Mutating a minibinder against integration host factor subunit beta

The target is integration host factor subunit beta: MTKADLVEQVSEAIGPGVTKKDCALVVDGFLNAVKKALANGENIEIRGFGTFKVRARKSRMARNPRTGDSVEVPPRHVPVFKPSKHLRTRVEKSARARGEGS

The starting minibinder is: DDDVEEAIENARRATKLARHLRRRVKNGPPPSRRIDIAAFVISGAAETNAQVVRSQGSGRSSPPVKEAVDLADEAVDLAEEILEEVEEEEEEE

Backbone model:
Amino acid sequence: MTKADLVEQVSEAIGPGVTKKDCALVVDGFLNAVKKALANGENIEIRGFGTFKVRARKSRMARNPRTGDSVEVPPRHVPVFKPSKHLRTRVEKSARARGEGS
Amino acid sequence: DDDVEEAIENARRATKLARHLRRRVKNGPPPSRRIDIAAFVISGAAETNAQVVRSQGSGRSSPPVKEAVDLADEAVDLAEEILEEVEEEEEEE
């Protein structure tokens, strides 16, 4: 499923009175808001879906390949997604319905 | 010109879509499987853009900021109601 497919499904669900362009702007606006919040170090919680957050990764030691010396890889930040219980339950229920739970 | 103005417009747009979706669900046949995707996208857009407005908006009490936050809360409430109706129908079938 692509972003364009998602826009189409939203447009079909809403029906007449709303353009496909407006649906595309809402989908883009959602993704852009998440990106802006994460870039600002903020969490974004979406009820029934999950939370986007930024997580610090621990520093670690690695070997400098040129000298063989240990060098510290500094801490870094990565975006992560933590699914809600509702989402996890729905995914499991649907997978069992398709016979994938074994 | 900035992220806040974009977020205000996005929150307004999401609420427009939420009102249309609710009207269709209320006045039409029972929700289809695509209704839950639409409700999720609409509530996601509303919640995330309202959070941008709250956290980054100058003059939090300005009328456009307050209106956008209030509209986004409406959109989230409408979408949650729709999603609950879809789940109830799935369980009955």

Every structure and binding outcome here comes from prediction, and none has been measured.

1. The first variant combines the binder mutations Asp3Gln in helix 1 and Phe40Trp in helix 2. Asp3 forms a salt bridge with target Lys36, and Phe40 rests on target Phe30, Ile46 and Phe49. Carrying both, the modelled complex appears about as stable as the starting design, which remains the incumbent. Gln3 only grazes Lys36, while Trp40 lies against target Gly48 and Phe49. The mutations may each be neutral, or may cancel.

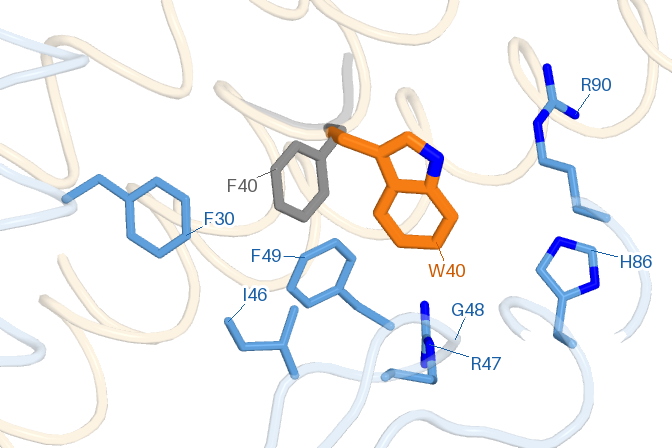
Phe40Trp, with the old side chain gray, the new one orange, and target residues, including Phe30, Ile46, Gly48 and Phe49, blue. Dashes in these pictures mark polar contacts in a single prediction; the discussion ignores those that don't recur across predictions.

2. Asp3Lys and Ala14Trp, both in helix 1, replace the partner of target Lys36 and an alanine that brushes target Val26. Predicted recognition of the target is far poorer than in the incumbent. No reliable pose emerges, but lysine could repel Lys36, and tryptophan may not fit the alanine's space.

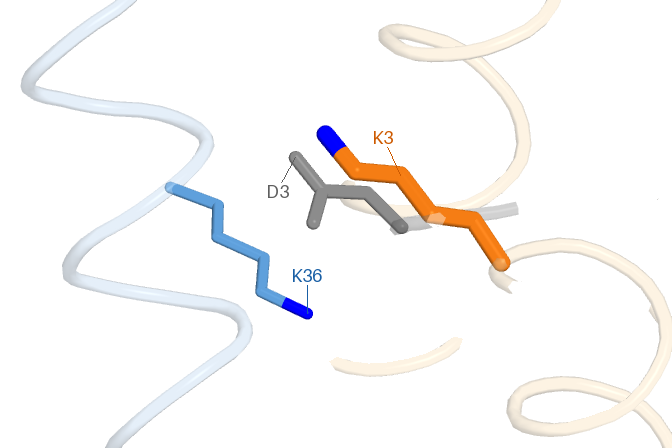
Asp3Lys beside target Lys36, with the variant laid onto the incumbent's pose.

3. Arg34Gln and Thr48Val alter helix 2, where Arg34 leans on target Gln9 and Thr48 meets target Phe30, Ile44 and Ile46. In this variant, the computed bond with the target is weaker than in the incumbent. Gln34 hydrogen-bonds to target Glu12, and Val48 adds target Ala33 and Val34 to the threonine's neighbors. These contacts do not explain the decline, though valine may fit the site awkwardly.

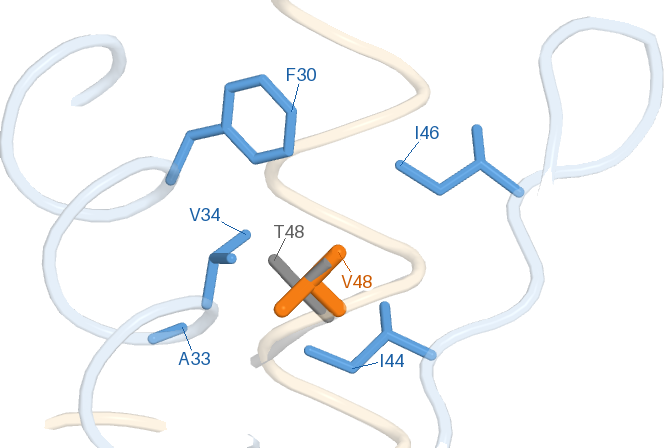
Thr48Val among target Phe30, Ala33, Val34, Ile44 and Ile46.

4. Ile35Ser, Ile37Phe and Phe40Met also fall in helix 2. Ile35 rests on target Ala13, Ile37 skims target Leu6 and Gln9, and Phe40 covers target Phe30, Ile46 and Phe49. The model says the trio weakens the interface. Phe37 settles against target Leu6, Gln9 and Val10, and Met40 against Gly48 and Phe49, but Ser35 hardly reaches Ala13. Binder Val41 and Thr48 lose target Leu6 and Ile46 respectively, so the new packing may come at the expense of the old.

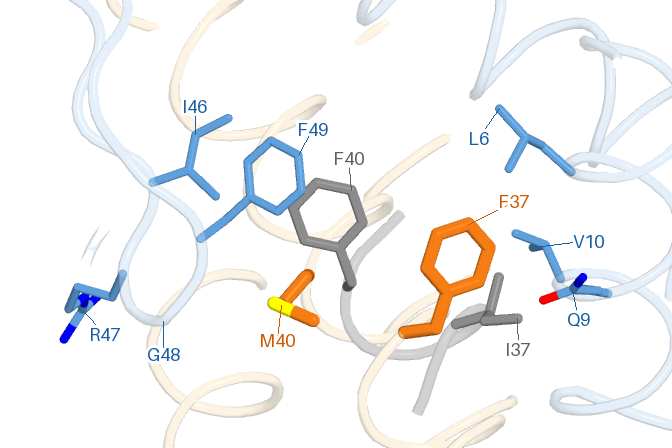
Phe40Met and Ile37Phe with target Leu6, Gln9, Val10 and Ile46 through Phe49.

5. Leu17Ile changes a helix 1 residue nestled among target Ile14, Val18, Cys23 and Val26, while Arg34Ala trims the side chain touching target Gln9. With this pair, the predicted complex appears far less stable than the incumbent. The binder cannot be placed with confidence. Isoleucine's branching near the backbone may suit the pocket poorly, or losing the arginine may matter.

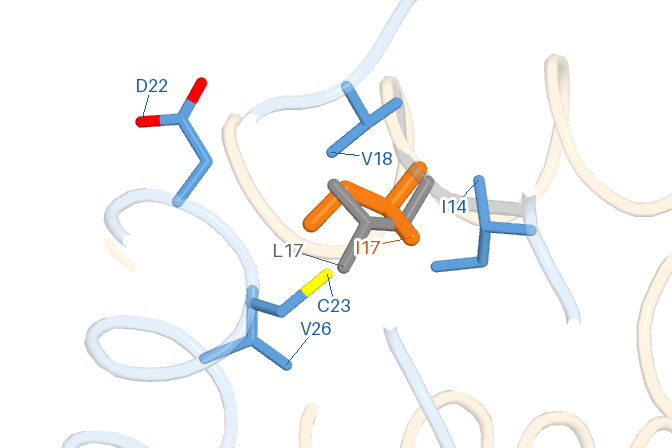
Leu17Ile among target Ile14, Val18, Asp22, Cys23 and Val26.

6. Gly44Phe and Gln51Trp put aromatic rings into helix 2, where Gly44 lies just within reach of target Phe30 and Gln51 rests on target Ile44. Modelled recognition of the target is much poorer than in the incumbent. There is no dependable pose to inspect, but either ring could prop the helix away from the target.

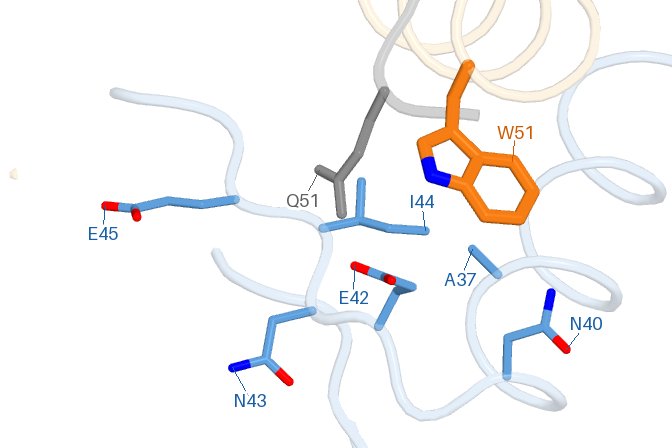
Gln51Trp near target Ala37, Asn40 and Glu42 through Glu45.

7. Arg34Lys, Glu47Ala and Val52Leu run along helix 2. Arg34 touches target Gln9, Glu47 skims target Glu45, Ile46 and Arg47, and Val52 sits on target Ala33. The predicted bond with the target is about as strong as in the incumbent, which keeps its place. Lys34 forms a salt bridge with target Glu12, Leu52 additionally reaches target Lys36 and Ala37, and Ala47 makes no lasting contact. Binder Gln51 trades target Ile44 for a hydrogen bond to Glu42, and binder Thr48 loses Ile46, so gains and losses plausibly balance.

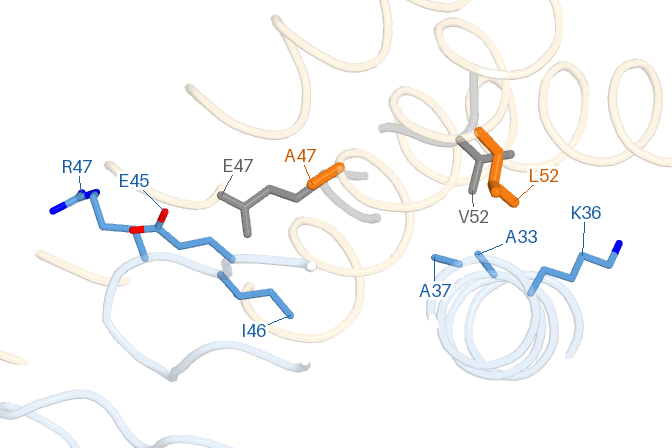
Val52Leu and Glu47Ala with target Ala33, Lys36, Ala37 and Glu45 through Arg47.

8. Phe40Trp returns alongside Ser43Lys, also in helix 2. Phe40 contacts target Phe30, Ile46 and Phe49, whereas Ser43 has no consistent partner. The model says this pair strengthens the interface, making it the new incumbent. Trp40 lies on target Gly48 and Phe49, and Lys43 hydrogen-bonds to the backbone of target Arg47. Lysine's longer reach probably helps, although neither mutation is tested alone, and Asp3Gln could have masked a benefit of tryptophan in variant 1.

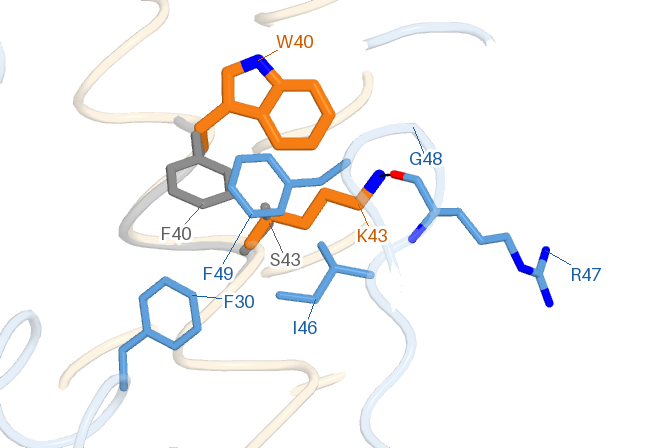
Phe40Trp and Ser43Lys with target Phe30 and Ile46 through Phe49.

9. Arg13Lys and Leu17Gln change helix 1, where Arg13 lies along target Leu25 and Leu17 sits among target Ile14, Val18, Cys23 and Val26. In this variant, computed recognition of the target is far poorer than in the incumbent. No trustworthy pose results. Burying a polar amide in a hydrophobic pocket is a likely cost, though Lys13 may contribute.

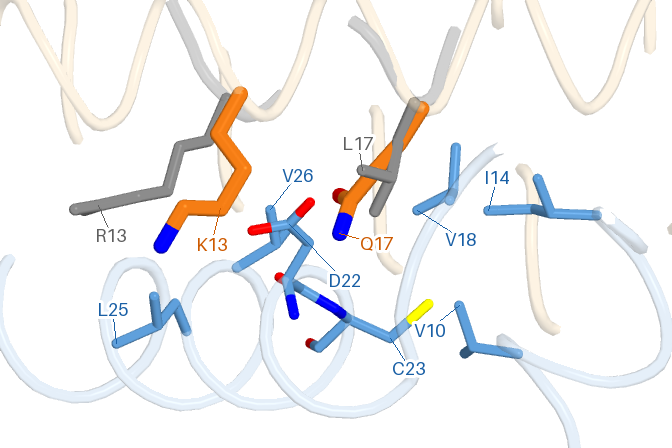
Leu17Gln and Arg13Lys, overlaid on the incumbent's pose, near target Ile14, Val18, Cys23, Leu25 and Val26.

10. Lys16Phe replaces the helix 1 lysine paired with target Asp22, and Trp40Arg replaces the ring on target Gly48 and Phe49. Carrying these, the modelled complex appears much less stable than the incumbent. Phe16 touches target Val18 instead, and Arg40 finds no steady partner. The new contact probably cannot repay the loss of both a salt bridge and aromatic packing.

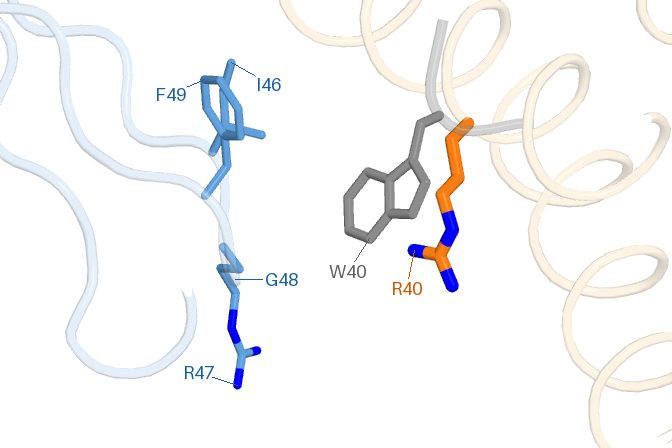
Trp40Arg beside target Ile46, Arg47, Gly48 and Phe49.

11. Glu6Gln neutralizes a helix 1 residue that forms a salt bridge with target Lys36, and Ala38Asn enlarges a helix 2 residue facing target Val10. The bond with the target is predicted to be far weaker than in the incumbent. The binder's placement is uncertain, but asparagine may be too large and polar beside Val10, and the missing charge could add to the cost.

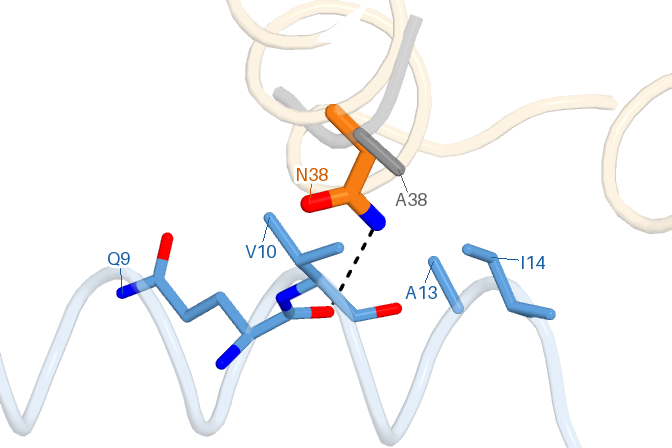
Ala38Asn among target Gln9, Val10, Ala13 and Ile14.

12. Ser32Thr, Ile42Leu and Lys43Arg all lie in helix 2. Ser32 has no regular target contact, Ile42 now just brushes target Ile14, and Lys43 bonds to the backbone of target Arg47. The model says these mutations weaken the interface. Thr32 stays unengaged, Leu42 meets target Val26, and helix 1 gains packing on target Asp22 and Val26. Arg43 keeps the backbone bond but presses against the like-charged Arg47, so repulsion may outweigh the added packing.

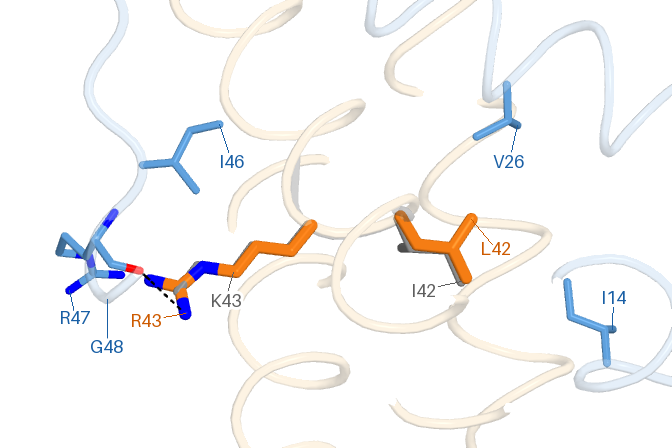
Lys43Arg and Ile42Leu with target Ile14, Val26 and Ile46 through Gly48.

13. Lys16Arg alters the partner of target Asp22, and Ala45Met lengthens a helix 2 side chain resting on target Phe30. With both, the computed complex appears far less stable than the incumbent. Arg16 keeps the salt bridge, and Met45 spreads over target Val26, Gly29 and Phe30. However, binder Asn49 loses its hydrogen bond to the Gly29 backbone, and binder Asp3 and Thr48 lose some packing, suggesting that methionine wedges the surfaces apart.

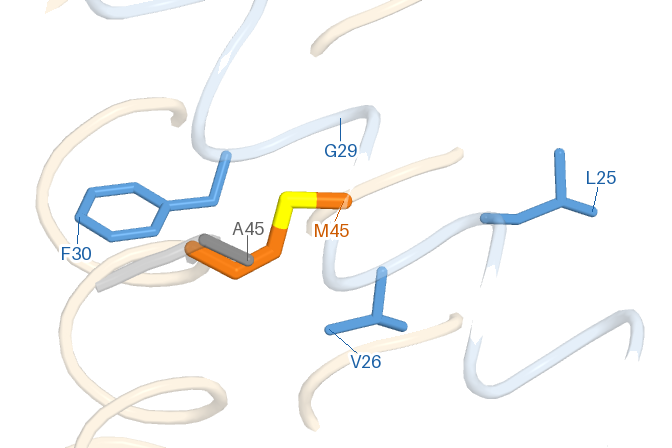
Ala45Met against target Leu25, Val26, Gly29 and Phe30.

14. Trp40Tyr changes the ring on target Gly48 and Phe49, and Gly44Val adds a side chain where glycine skims target Phe30 and Ile46. Predicted recognition of the target is much poorer than in the incumbent. Val44 contacts Phe30, Ile46 and Phe49, but Tyr40 only grazes target His86 and Arg90, and binder Asn49 again loses its backbone bond. Valine may lift the helix, or tyrosine may substitute poorly for the larger ring.

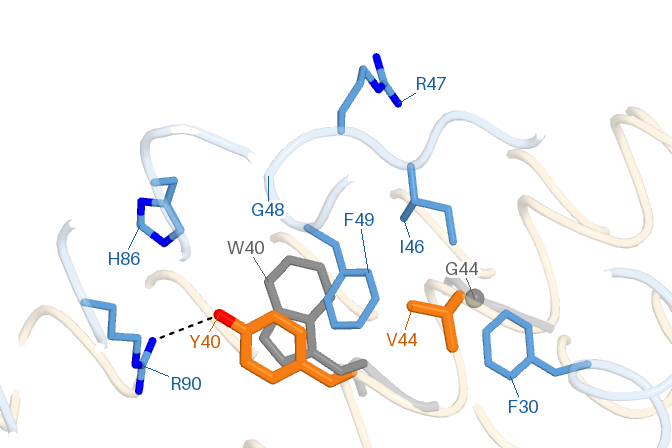
Trp40Tyr and Gly44Val with target Phe30, Ile46 through Phe49, His86 and Arg90.

15. Ile35Val shortens the residue on target Ala13, while Val41Ile enlarges a helix 2 residue among target Leu6, Val10 and Val27. In this variant, the modelled bond with the target is about as strong as in the incumbent, so neither mutation is kept. Val35 nearly loses Ala13, whereas Ile41 adds target Phe30. Binder Leu21 picks up Ala13 and binder Gln51 bonds to the backbone of target Asn43, but binder Lys43 nears the positive charge of target Arg47. These small shifts may offset one another.

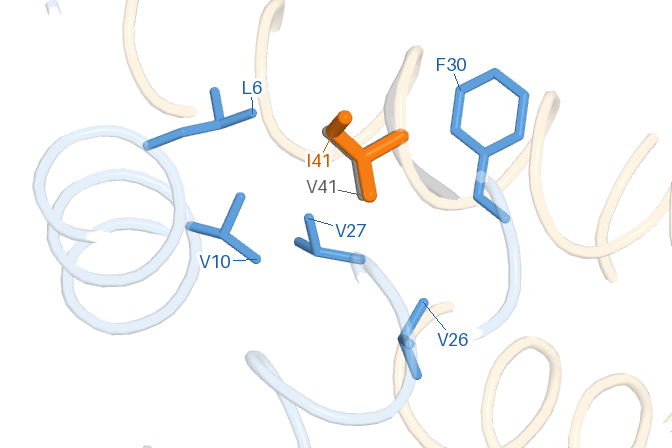
Val41Ile among target Leu6, Val10, Val26, Val27 and Phe30.

16. Leu17Lys, Ile42Glu and Gln51Ser come together. Leu17 contacts target Ile14, Val18, Cys23 and Val26, Ile42 brushes Ile14, and Gln51 rests on target Ile44 while bonding to the backbone of target Glu45. The model says this set greatly weakens the interface. It offers no convincing pose. Placing charges against hydrophobic surface is probably costly, and serine may be too short to replace glutamine.

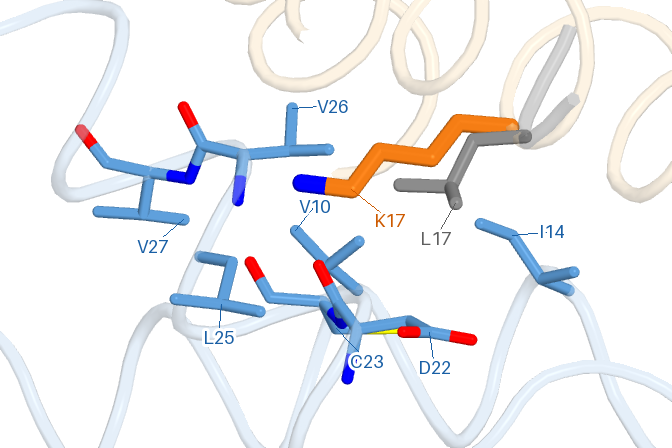
Leu17Lys, superimposed on the incumbent's pose, near target Val10, Ile14, Cys23 and Val26.

17. Glu6Gly removes a side chain paired with target Lys36, and Lys43Glu reverses the charge of the residue bonded to the backbone of target Arg47. Carrying these, the predicted complex appears far less stable than the incumbent. Its geometry is unresolved. Glutamate cannot donate lysine's hydrogen bond, and glycine tends to destabilize helices, so either could be responsible.

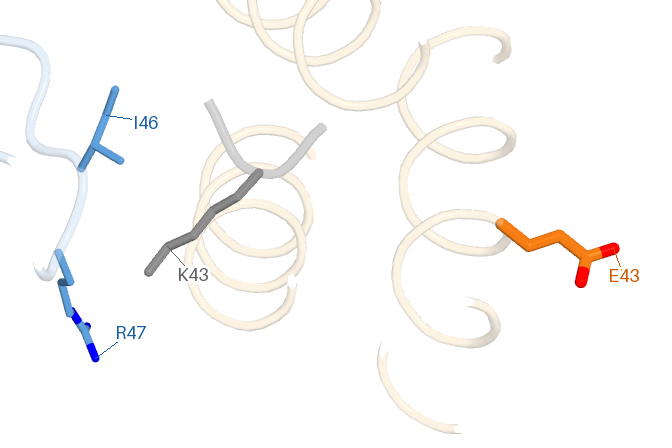
Lys43Glu beside target Ile46 and Arg47, with the variant laid onto the incumbent's pose.

18. Arg34Gln returns with Thr48Ala. In the incumbent, Arg34 only skims target Gln9, Glu12 and Ala13, while Thr48 contacts target Phe30, Val34, Ile44 and Ile46. Computed recognition of the target is improved, and this variant becomes the incumbent. Gln34 hydrogen-bonds to Glu12 and rests on Ala13, and Ala48 retains Phe30 and Ile44. Binder Leu21 and Ile37 gain packing on Ala13 and Gln9 respectively, and binder Glu47 bonds to the backbone of target Arg47. The contrast with variant 3 suggests that alanine seats the helix better than valine, although the two variants also differ at positions 40 and 43.

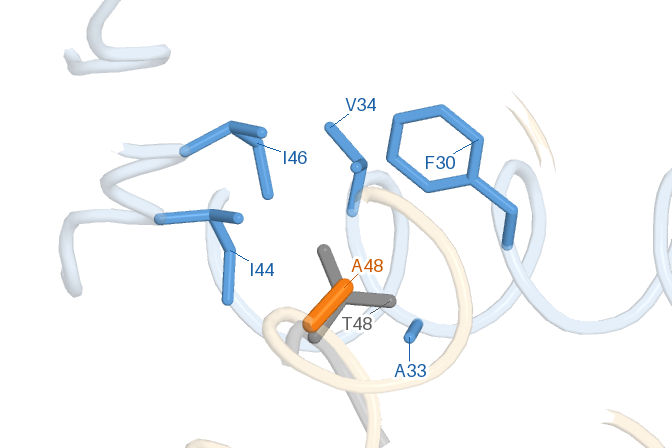
Thr48Ala among target Phe30, Ala33, Val34, Ile44 and Ile46.

19. Ala7Phe in helix 1 joins Ser55Arg and Gly57Ala in helix 2. Ser55 hydrogen-bonds to target Glu42, while Ala7 and Gly57 have no lasting target contact. The model says these mutations strengthen the interface, and all are kept. Phe7 lies on target Ala33 and Lys36, although binder Glu6 loses its salt bridge there. Arg55 packs against Glu42, pairs with its charge and bonds to the backbone of target Asn43. Both new side chains plausibly help, and Ala57, still without a partner, may steady the helix.

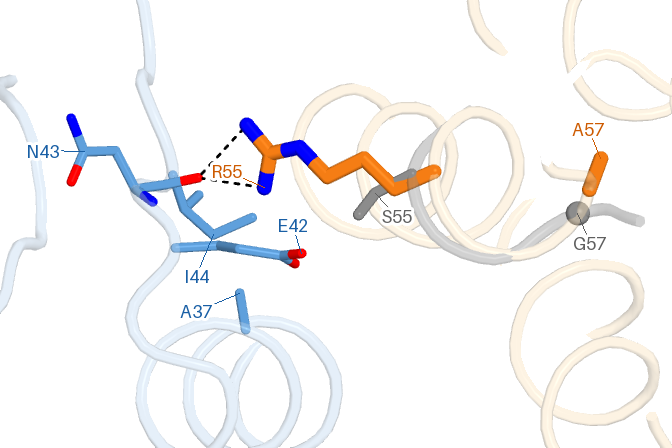
Ser55Arg and Gly57Ala with target Ala37, Glu42, Asn43 and Ile44.

Variant 19 is the best design overall and is predicted to bind far better than the starting minibinder. It carries Ala7Phe, Arg34Gln, Phe40Trp, Ser43Lys, Thr48Ala, Ser55Arg and Gly57Ala.

Its sequence is: DDDVEEFIENARRATKLARHLRRRVKNGPPPSRQIDIAAWVIKGAAEANAQVVRRQASGRSSPPVKEAVDLADEAVDLAEEILEEVEEEEEEE

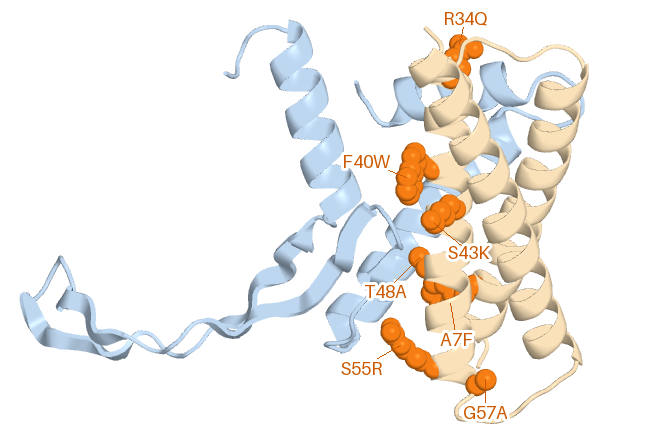
The final complex, with the target pale blue, the binder pale orange and side chains that differ from the start as orange spheres.

For this target, the predictions favor a closely fitted hydrophobic center. Binder Leu17 fills the pocket around target Ile14 and Val26, valine or isoleucine at position 41 covers target Leu6 and Val10, and Trp40 lies on target Gly48 and Phe49. Where helix 2 approaches target Val10 and Phe30, they favor small binder residues: Ala38, Gly44, Ala45 and Ala48.

Around that center, they favor binder Phe7 on target Ala33 and Lys36, together with polar side chains that reach a partner. Binder Asp3, Lys16 and Arg55 pair with target Lys36, Asp22 and Glu42 respectively, binder Gln34 bonds to target Glu12, and binder Lys43 and Asn49 bond to the target's backbone.

Because every mutation came with others, these preferences remain inferences. With that caution, the predictions favor keeping leucine at binder position 17 and tryptophan at 40, and avoiding charged or polar groups against the hydrophobic surface, arginine or glutamate at 43, and added bulk at 38, 44 and 45, even when it creates new contacts.